User: How does this 88-residue minibinder sit on its target, the Caenorhabditis Up-regulated in Daf-2 domain-containing protein?

Target: MSTDSSDPPPPQAKTCTAYIDVENKSSHLFKFQVLHQYTGDDVDDSGWHLMKPNEKKYVMKVNYRVGIFTTGTDNWKVHGKKVVEKTENGEKKLVDGEDWRSGTGVAVDWKKHTLRSEDNEATTTIKVFETEVQFDSPSGVSTTSFYRHDKS

Starting design: QKKREEFFQAMIEFISEQFIGKYEDDEEAFYDEELILKEFEKQLKYNFDLEDPTDLRSYRYFRRLLRRNFRYVVRYLRRQYRYFRRSQ

Here is the predicted structure of the unmutated complex.
Amino acid sequence: MSTDSSDPPPPQAKTCTAYIDVENKSSHLFKFQVLHQYTGDDVDDSGWHLMKPNEKKYVMKVNYRVGIFTTGTDNWKVHGKKVVEKTENGEKKLVDGEDWRSGTGVAVDWKKHTLRSEDNEATTTIKVFETEVQFDSPSGVSTTSFYRHDKS
Amino acid sequence: QKKREEFFQAMIEFISEQFIGKYEDDEEAFYDEELILKEFEKQLKYNFDLEDPTDLRSYRYFRRLLRRNFRYVVRYLRRQYRYFRRSQ
Repeated sequence: MSTDSSDPPPPQAKTCTAYIDVENKSSHLFKFQVLHQYTGDDVDDSGWHLMKPNEKKYVMKVNYRVGIFTTGTDNWKVHGKKVVEKTENGEKKLVDGEDWRSGTGVAVDWKKHTLRSEDNEATTTIKVFETEVQFDSPSGVSTTSFYRHDKS
Repeated sequence: QKKREEFFQAMIEFISEQFIGKYEDDEEAFYDEELILKEFEKQLKYNFDLEDPTDLRSYRYFRRLLRRNFRYVVRYLRRQYRYFRRSQ
């Protein structure tokens, strides 16, 4: 804070909050996990959420900062597992199948989608299509691939 | 082998950005090798699903690579921090 100025001191970085929905825009039953990291912060982890085709769910709240002195960005990963029905002993049950992930196949390929002032106390919807993931915020839209993560 | 080296480099670049963001006002953090290793290993874990055996093997591989190449990692991190400071 300036101590000897006729101007008001510059505002500190403002801590903001966004509400994160996931929408399953694929034709498959999935469970999704979303990871979010604002630069320097710990990772926010939504946990796993089972979602039918075309279902949309709130999965977590994230914090970030805005301001003229901030250089941070918001980085995201989406993990998905296709869920399939399997019959055992005459009883139907759901089991995890294919493992899918946002990005291009580089394990550290976090997708940048920086949240801004307009996104504060608003919803960002992560739409998961057959082969892409879209981050849809009031301030803008970012897109990356959604690929099957093969085991080596 | 080339794909793993690209992975490692991309990982170091990303994690360095996170470290600089966390410690931008603490120059001494960039000379605390124990802290750097701890934070880099912590950040490394987020790139893998450790309940998947294939990912667990990959995590252990990259953790070992990080430790073997730690001198390079520290030099890279310090160079990036100097560039960051010049842009302030």

Advisor: All structures and binding changes here come from prediction, not measurement. The binder's first helix lays Phe7, Met11 and Phe14 across the target's Val106, Ala107, Val108, Trp110 and Asn75. Its third helix meets the target's Gln37, Asp42, Val43 and Trp110. Further along, binder Asp49 and Asp55 form salt bridges with target Lys81 and Arg101.

User: What happens on mutating the binder's phenylalanine 14 to histidine and glutamine 43 to alanine?

Advisor: Phe14 rests against target Asn75 and Trp110, while Gln43, in helix 3, hydrogen-bonds to target Gln37. Computed binding goes down, and no reliable pose emerges. A more polar ring or the missing amide could be responsible.

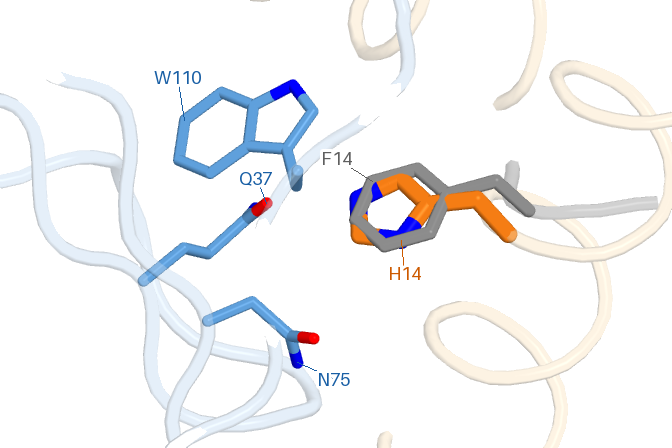
Phenylalanine 14 to histidine, with the old side chain gray, the new orange, and target Gln37, Asn75 and Trp110 blue. Only one of the repeated predictions is pictured each time, with dashes for its possible hydrogen bonds; the description keeps to bonds found in a majority of the models.

User: And phenylalanine 14 to proline with lysine 22 to glutamate?

Advisor: Phe14 meets target Trp110, and Lys22, also in helix 1, touches target Gly40. The pair is predicted to impair binding. Its placement is uncertain, but proline may distort the helix, and glutamate may repel target Asp42.

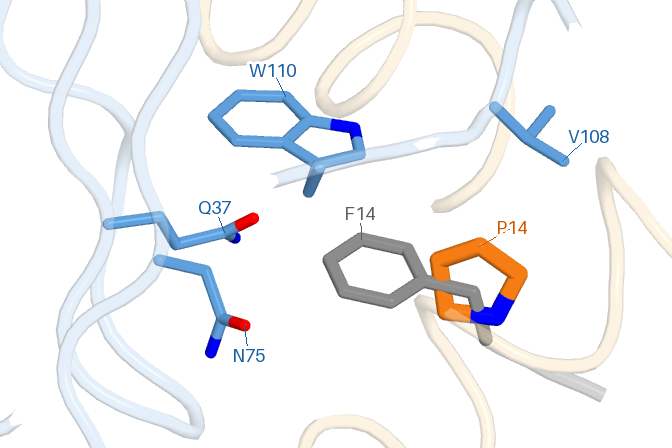
Phenylalanine 14 to proline, overlaid on the earlier pose, with target Asn75 and Trp110.

User: What about aspartate 52 to glutamate and aspartate 55 to alanine?

Advisor: Loop residue Asp52 lies near the like-charged target Asp99. Asp55, in helix 4, pairs with target Arg101 and hydrogen-bonds to His149. This variant comes out behind in the prediction, without a dependable pose. Alanine can make neither bond, a plausible cost.

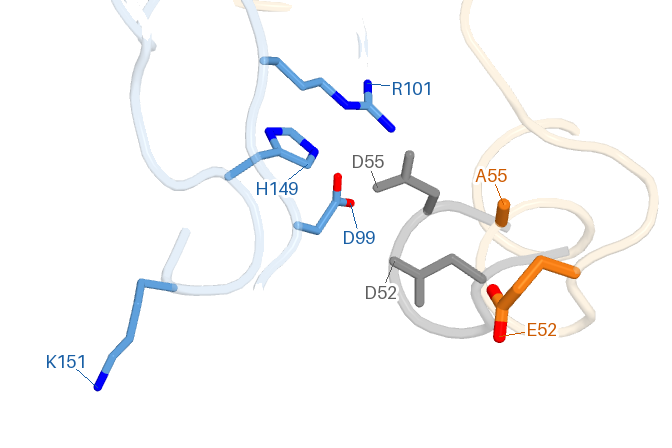
Aspartate 52 to glutamate and aspartate 55 to alanine, with target Asp99, Arg101 and His149.

User: Phenylalanine 14 to leucine, plus tyrosine 46 to lysine?

Advisor: Phe14 lies on target Asn75 and Trp110, and Tyr46, in helix 3, on target Val43. Computed binding drops, leaving the docking unclear. Both mutations remove aromatic rings, so less packing surface may be the cause.

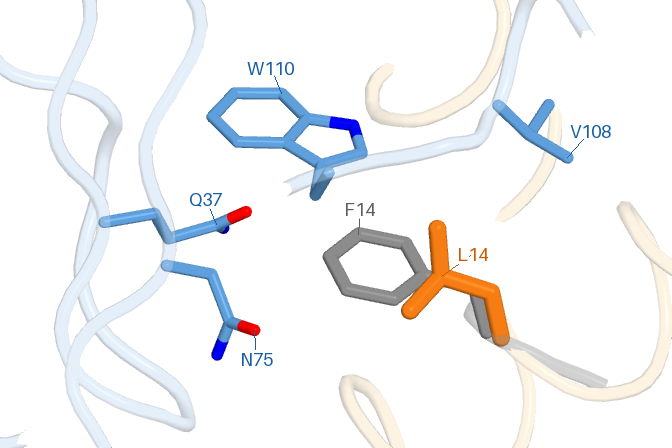
Phenylalanine 14 to leucine, placed on the earlier pose, with target Val108 and Trp110.

User: How about tyrosine 46 to aspartate and aspartate 52 to glutamate?

Advisor: Tyr46 covers target Val43, and Asp52 neighbours target Asp99. The step is predicted to impair binding. No clear pose results, though aspartate seems a poor partner for valine, and glutamate keeps the negative charge.

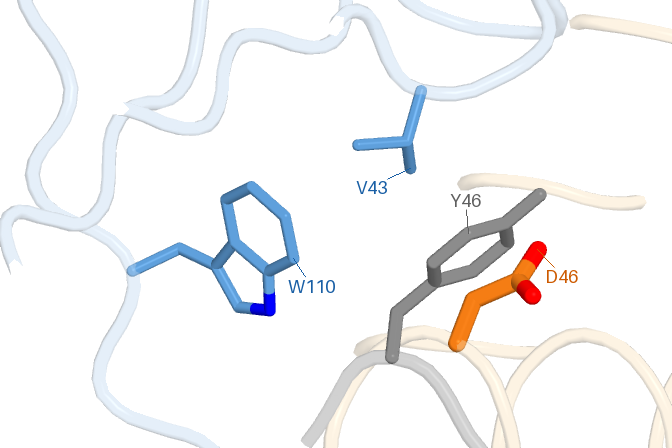
Tyrosine 46 to aspartate, overlaid on the earlier pose, with target Val43 and Trp110.

User: What of glutamate 24 to lysine and asparagine 47 to phenylalanine?

Advisor: Glu24, in a loop, grazes target Thr71, while Asn47, in helix 3, hydrogen-bonds to target Trp110. Computed binding goes up, making this the working design. Phe47 settles against target Val108 and Trp110, Lys24 has no lasting contact, and binder Phe7 leaves target Val106. The new hydrophobic packing probably outweighs the hydrogen bond, though neither mutation is tested alone.

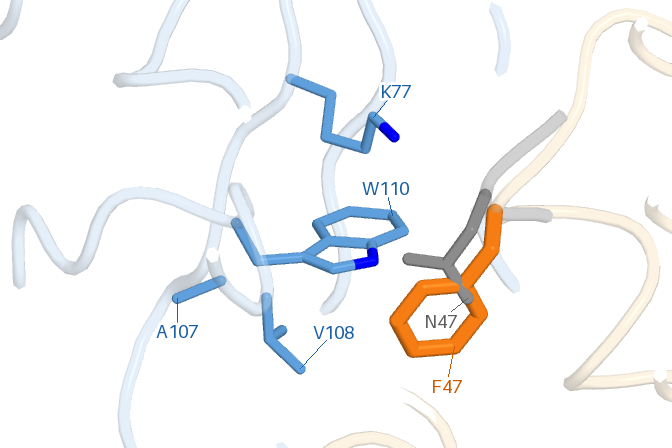
Asparagine 47 to phenylalanine, with target Val108 and Trp110.

User: From there, glutamine 18 to leucine and aspartate 55 to tyrosine?

Advisor: Gln18, in helix 1, lies against target Gln37 and hydrogen-bonds to the Gly40 backbone. Asp55 pairs with target Arg101. Computed binding falls sharply, with no trustworthy pose. Leucine lacks the amide and tyrosine the charge, so two polar anchors are probably lost.

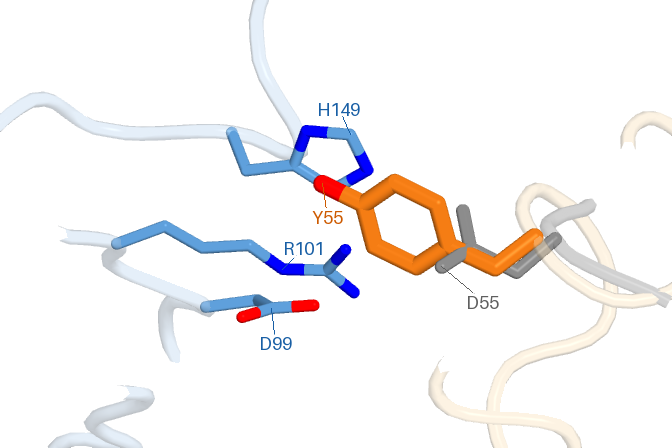
Aspartate 55 to tyrosine, set on the earlier pose, with target Arg101 and His149.

User: Phenylalanine 47 to valine with aspartate 52 to tyrosine?

Advisor: Phe47 covers target Val108 and Trp110, and Asp52 sits near target Asp99. The variant comes out far behind in the prediction, its position unresolved. Valine may be too short, and tyrosine gives up any attraction to target Arg101.

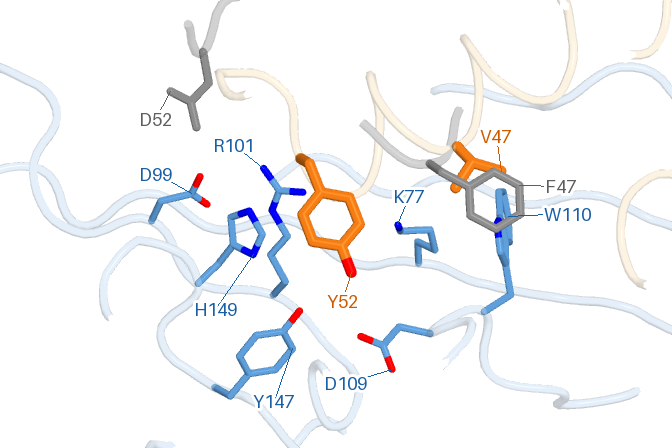
Phenylalanine 47 to valine and aspartate 52 to tyrosine, on the earlier pose, with target Asp99, Arg101 and Trp110.

User: And glycine 21 to asparagine with phenylalanine 47 to glutamine?

Advisor: Gly21, in helix 1, brushes target Thr39 and Gly40, while Phe47 rests on target Val108 and Trp110. Computed binding goes down. The pose is uncertain, but polar glutamine probably suits that hydrophobic patch less well.

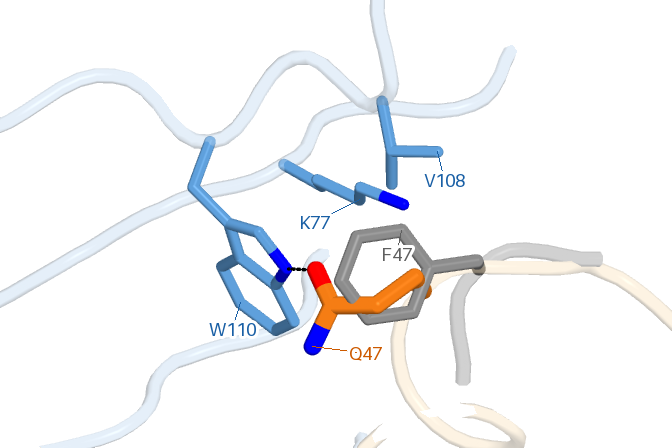
Phenylalanine 47 to glutamine, with target Lys77, Val108 and Trp110.

User: What do lysine 22 to threonine and arginine 86 to lysine do?

Advisor: Lys22 touches target Gly40, while Arg86, in helix 4, has no regular partner on the target. The step is predicted to impair binding greatly and yields no reliable pose. Those sparse contacts do not explain so large a loss.

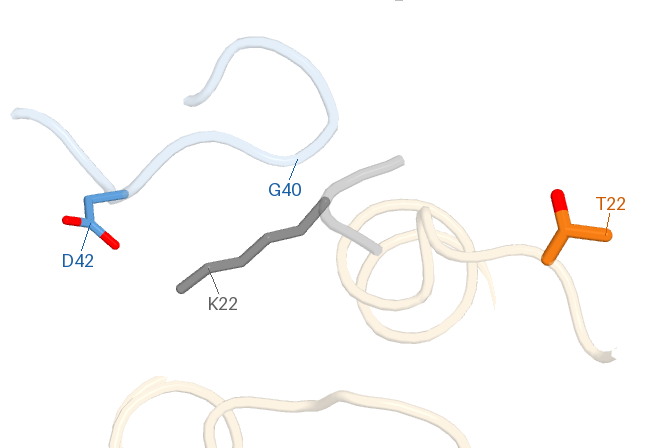
Lysine 22 to threonine, overlaid on the earlier pose, with target Gly40 and Asp42.

User: Glutamine 43 to histidine and aspartate 55 to histidine?

Advisor: Gln43 bonds to target Gln37, and Asp55 to target Arg101. Computed binding goes down steeply, with the docking undetermined. Histidine can hydrogen-bond but offers arginine no negative charge, which may contribute.

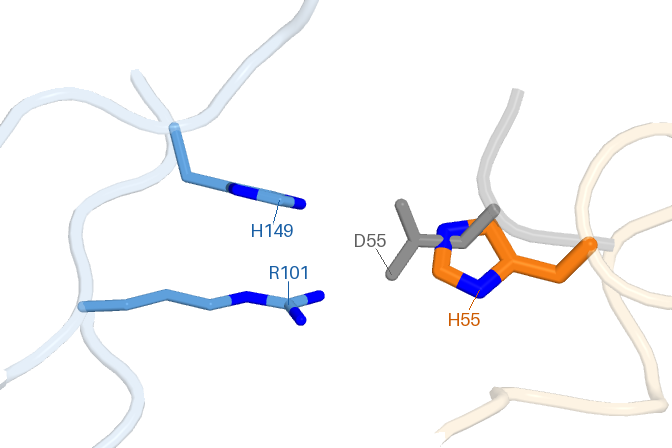
Aspartate 55 to histidine, with target Arg101 and His149.

User: What about phenylalanine 7 to glutamate and threonine 54 to aspartate?

Advisor: Phe7 leans on target Ala107, while Thr54, in helix 4, makes no consistent contact. The pair comes out ahead in the prediction and joins the working design. Glu7 still meets Ala107, Asp54 stays unengaged, and binder Met11 gains contact with target Val108. Helix 1 may seat better, though neither mutation can be singled out.

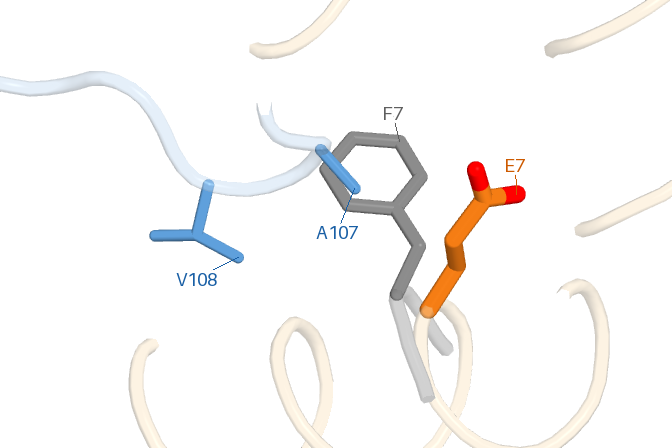
Phenylalanine 7 to glutamate, with target Ala107 and Val108.

User: Then glutamate 7 to phenylalanine and phenylalanine 14 to histidine?

Advisor: Glu7 touches target Ala107, and Phe14 now meets target Asn75, Val108 and Trp110. Computed binding drops a long way, and no firm pose remains. Histidine may pack less well, but the reversal at position 7 could also matter.

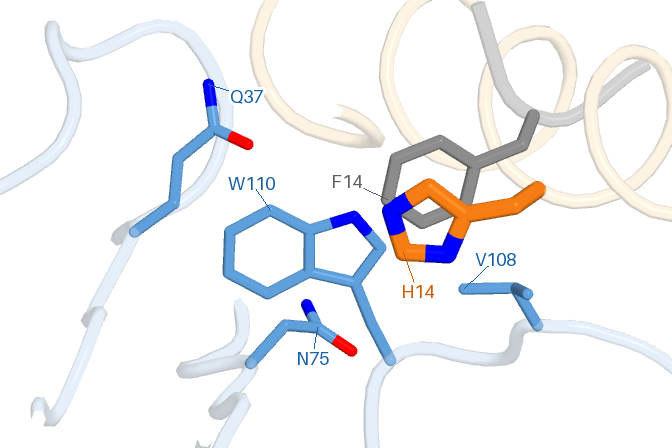
Phenylalanine 14 to histidine, with target Asn75, Val108 and Trp110.

User: How about glutamate 39 to phenylalanine and serine 58 to arginine?

Advisor: Neither Glu39, in helix 3, nor Ser58, in helix 4, keeps contact with the target. The step is predicted to improve binding greatly, and both mutations enter the working design. The new side chains make no lasting contact either. Binder Asp49 gains packing against target His79, while binder Lys42 loses its salt bridge to target Asp42. These contacts do not explain the gain, which might arise within the binder's own fold.

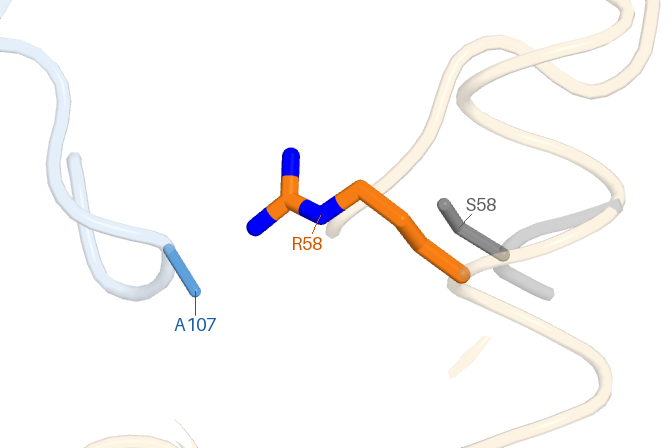
Serine 58 to arginine, with target Ala107.

User: Glycine 21 to glutamine with phenylalanine 47 to serine?

Advisor: Gly21 skims target Thr39 and Gly40, and Phe47 spans target Val108 and Trp110. This comes out far behind in the prediction. Gln21 meets Thr39 and hydrogen-bonds to target Thr71, but Ser47 keeps only Val108. Helix 1 contacts shift, and binder Asp49 leaves target His79. Losing the ring probably costs more than the added bond returns.

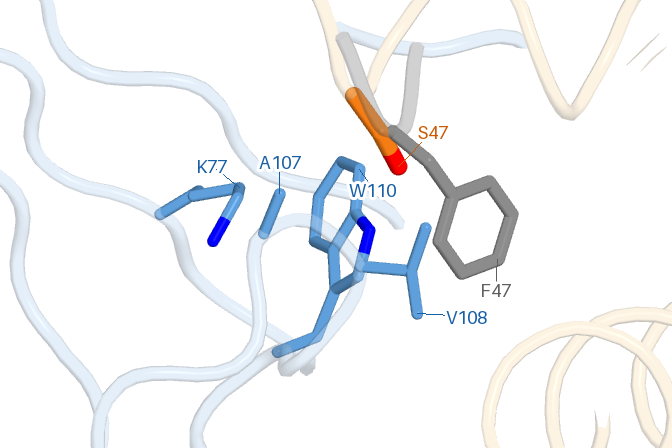
Phenylalanine 47 to serine, with target Val108 and Trp110.

User: And phenylalanine 14 to histidine with phenylalanine 84 to glutamine?

Advisor: Phe14 rests on target Asn75 and Trp110, while Phe84, in helix 4, just reaches target Thr71. Computed binding falls markedly. Gln84 has no stable contact, yet His14 keeps both partners and adds a hydrogen bond to target Gln37. Burying a polar ring may cost more than that bond repays.

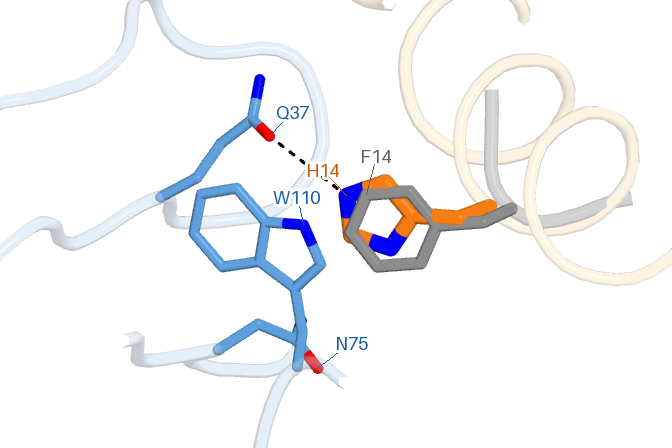
Phenylalanine 14 to histidine, with target Gln37, Asn75 and Trp110.

User: Glutamine 18 to phenylalanine and phenylalanine 84 to isoleucine?

Advisor: Gln18 bonds to the target's Gly40 backbone, and Phe84 grazes target Thr71. The pair is predicted to impair binding severely, with no dependable placement. Phenylalanine cannot supply that bond and may crowd the site.

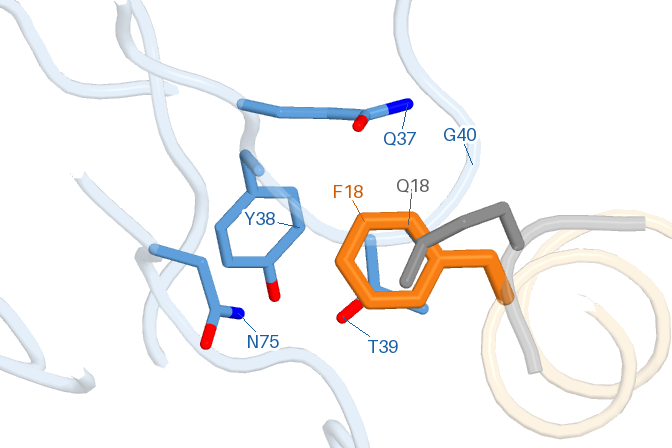
Glutamine 18 to phenylalanine, with target Gln37, Thr39 and Gly40.

User: What about glutamate 7 to tyrosine and aspartate 55 to glutamate?

Advisor: Glu7 touches target Ala107, and Asp55 pairs with target Arg101. Computed binding goes down sharply. Tyr7 meets target Val106 and Ala107 and hydrogen-bonds to the Gly105 backbone. Glu55 keeps Arg101 and bonds to target His149, but approaches target Asp99. Binder Asp52 loses Arg101, and binder Asp49 loses target His79. The longer acid may upset the charge network despite the extra contacts.

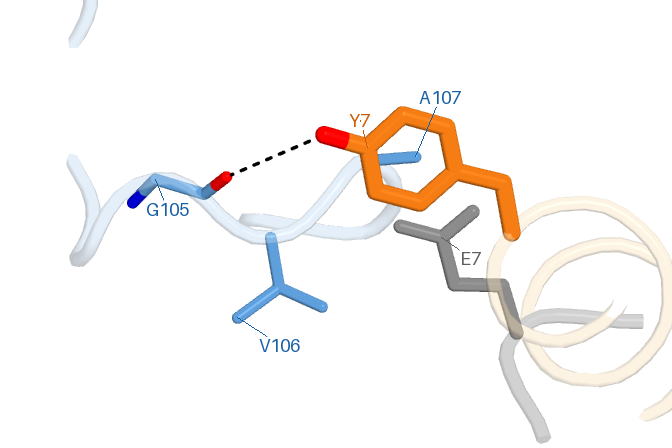
Glutamate 7 to tyrosine, with target Gly105, Val106 and Ala107.

User: Which design is best overall?

Advisor: The working design carrying Glu7, Lys24, Phe39, Phe47, Asp54 and Arg58 comes out far ahead of the start in the prediction, with a confidently modelled interface.

Final design: QKKREEEFQAMIEFISEQFIGKYKDDEEAFYDEELILKFFEKQLKYFFDLEDPDDLRRYRYFRRLLRRNFRYVVRYLRRQYRYFRRSQ

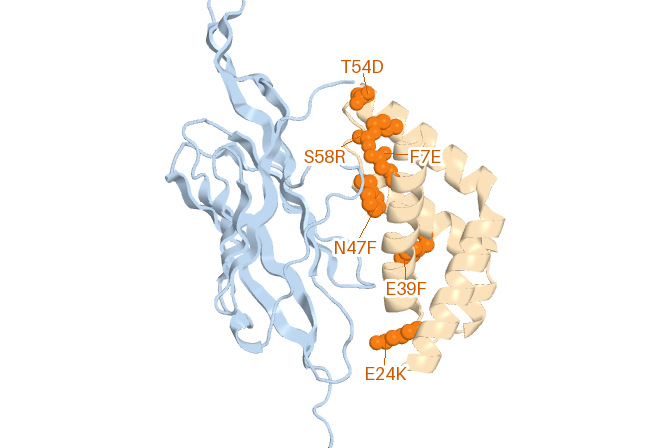
The final complex, with the target pale blue, the binder pale orange and changed side chains as orange spheres.

User: So what does this target want from a binder?

Advisor: The predictions favor phenylalanine at binder positions 14 and 47, against the target patch around Val108 and Trp110, with Tyr46 covering target Val43. Beside these, they favor glutamines at 18 and 43 for hydrogen bonds to the target's Gly40 backbone and Gln37, along with Lys22. Short acids at 49, 52 and 55 suit the target's Lys81, Arg101 and Lys151. Glu7 with Asp54, and Phe39 with Arg58, are favored as binder pairs for less evident reasons.

Because mutations come in pairs, each single preference is an inference. The predictions argue against smaller or more polar residues at the aromatic positions, hydrophobic replacements for Gln18, and neutralizing or lengthening Asp55.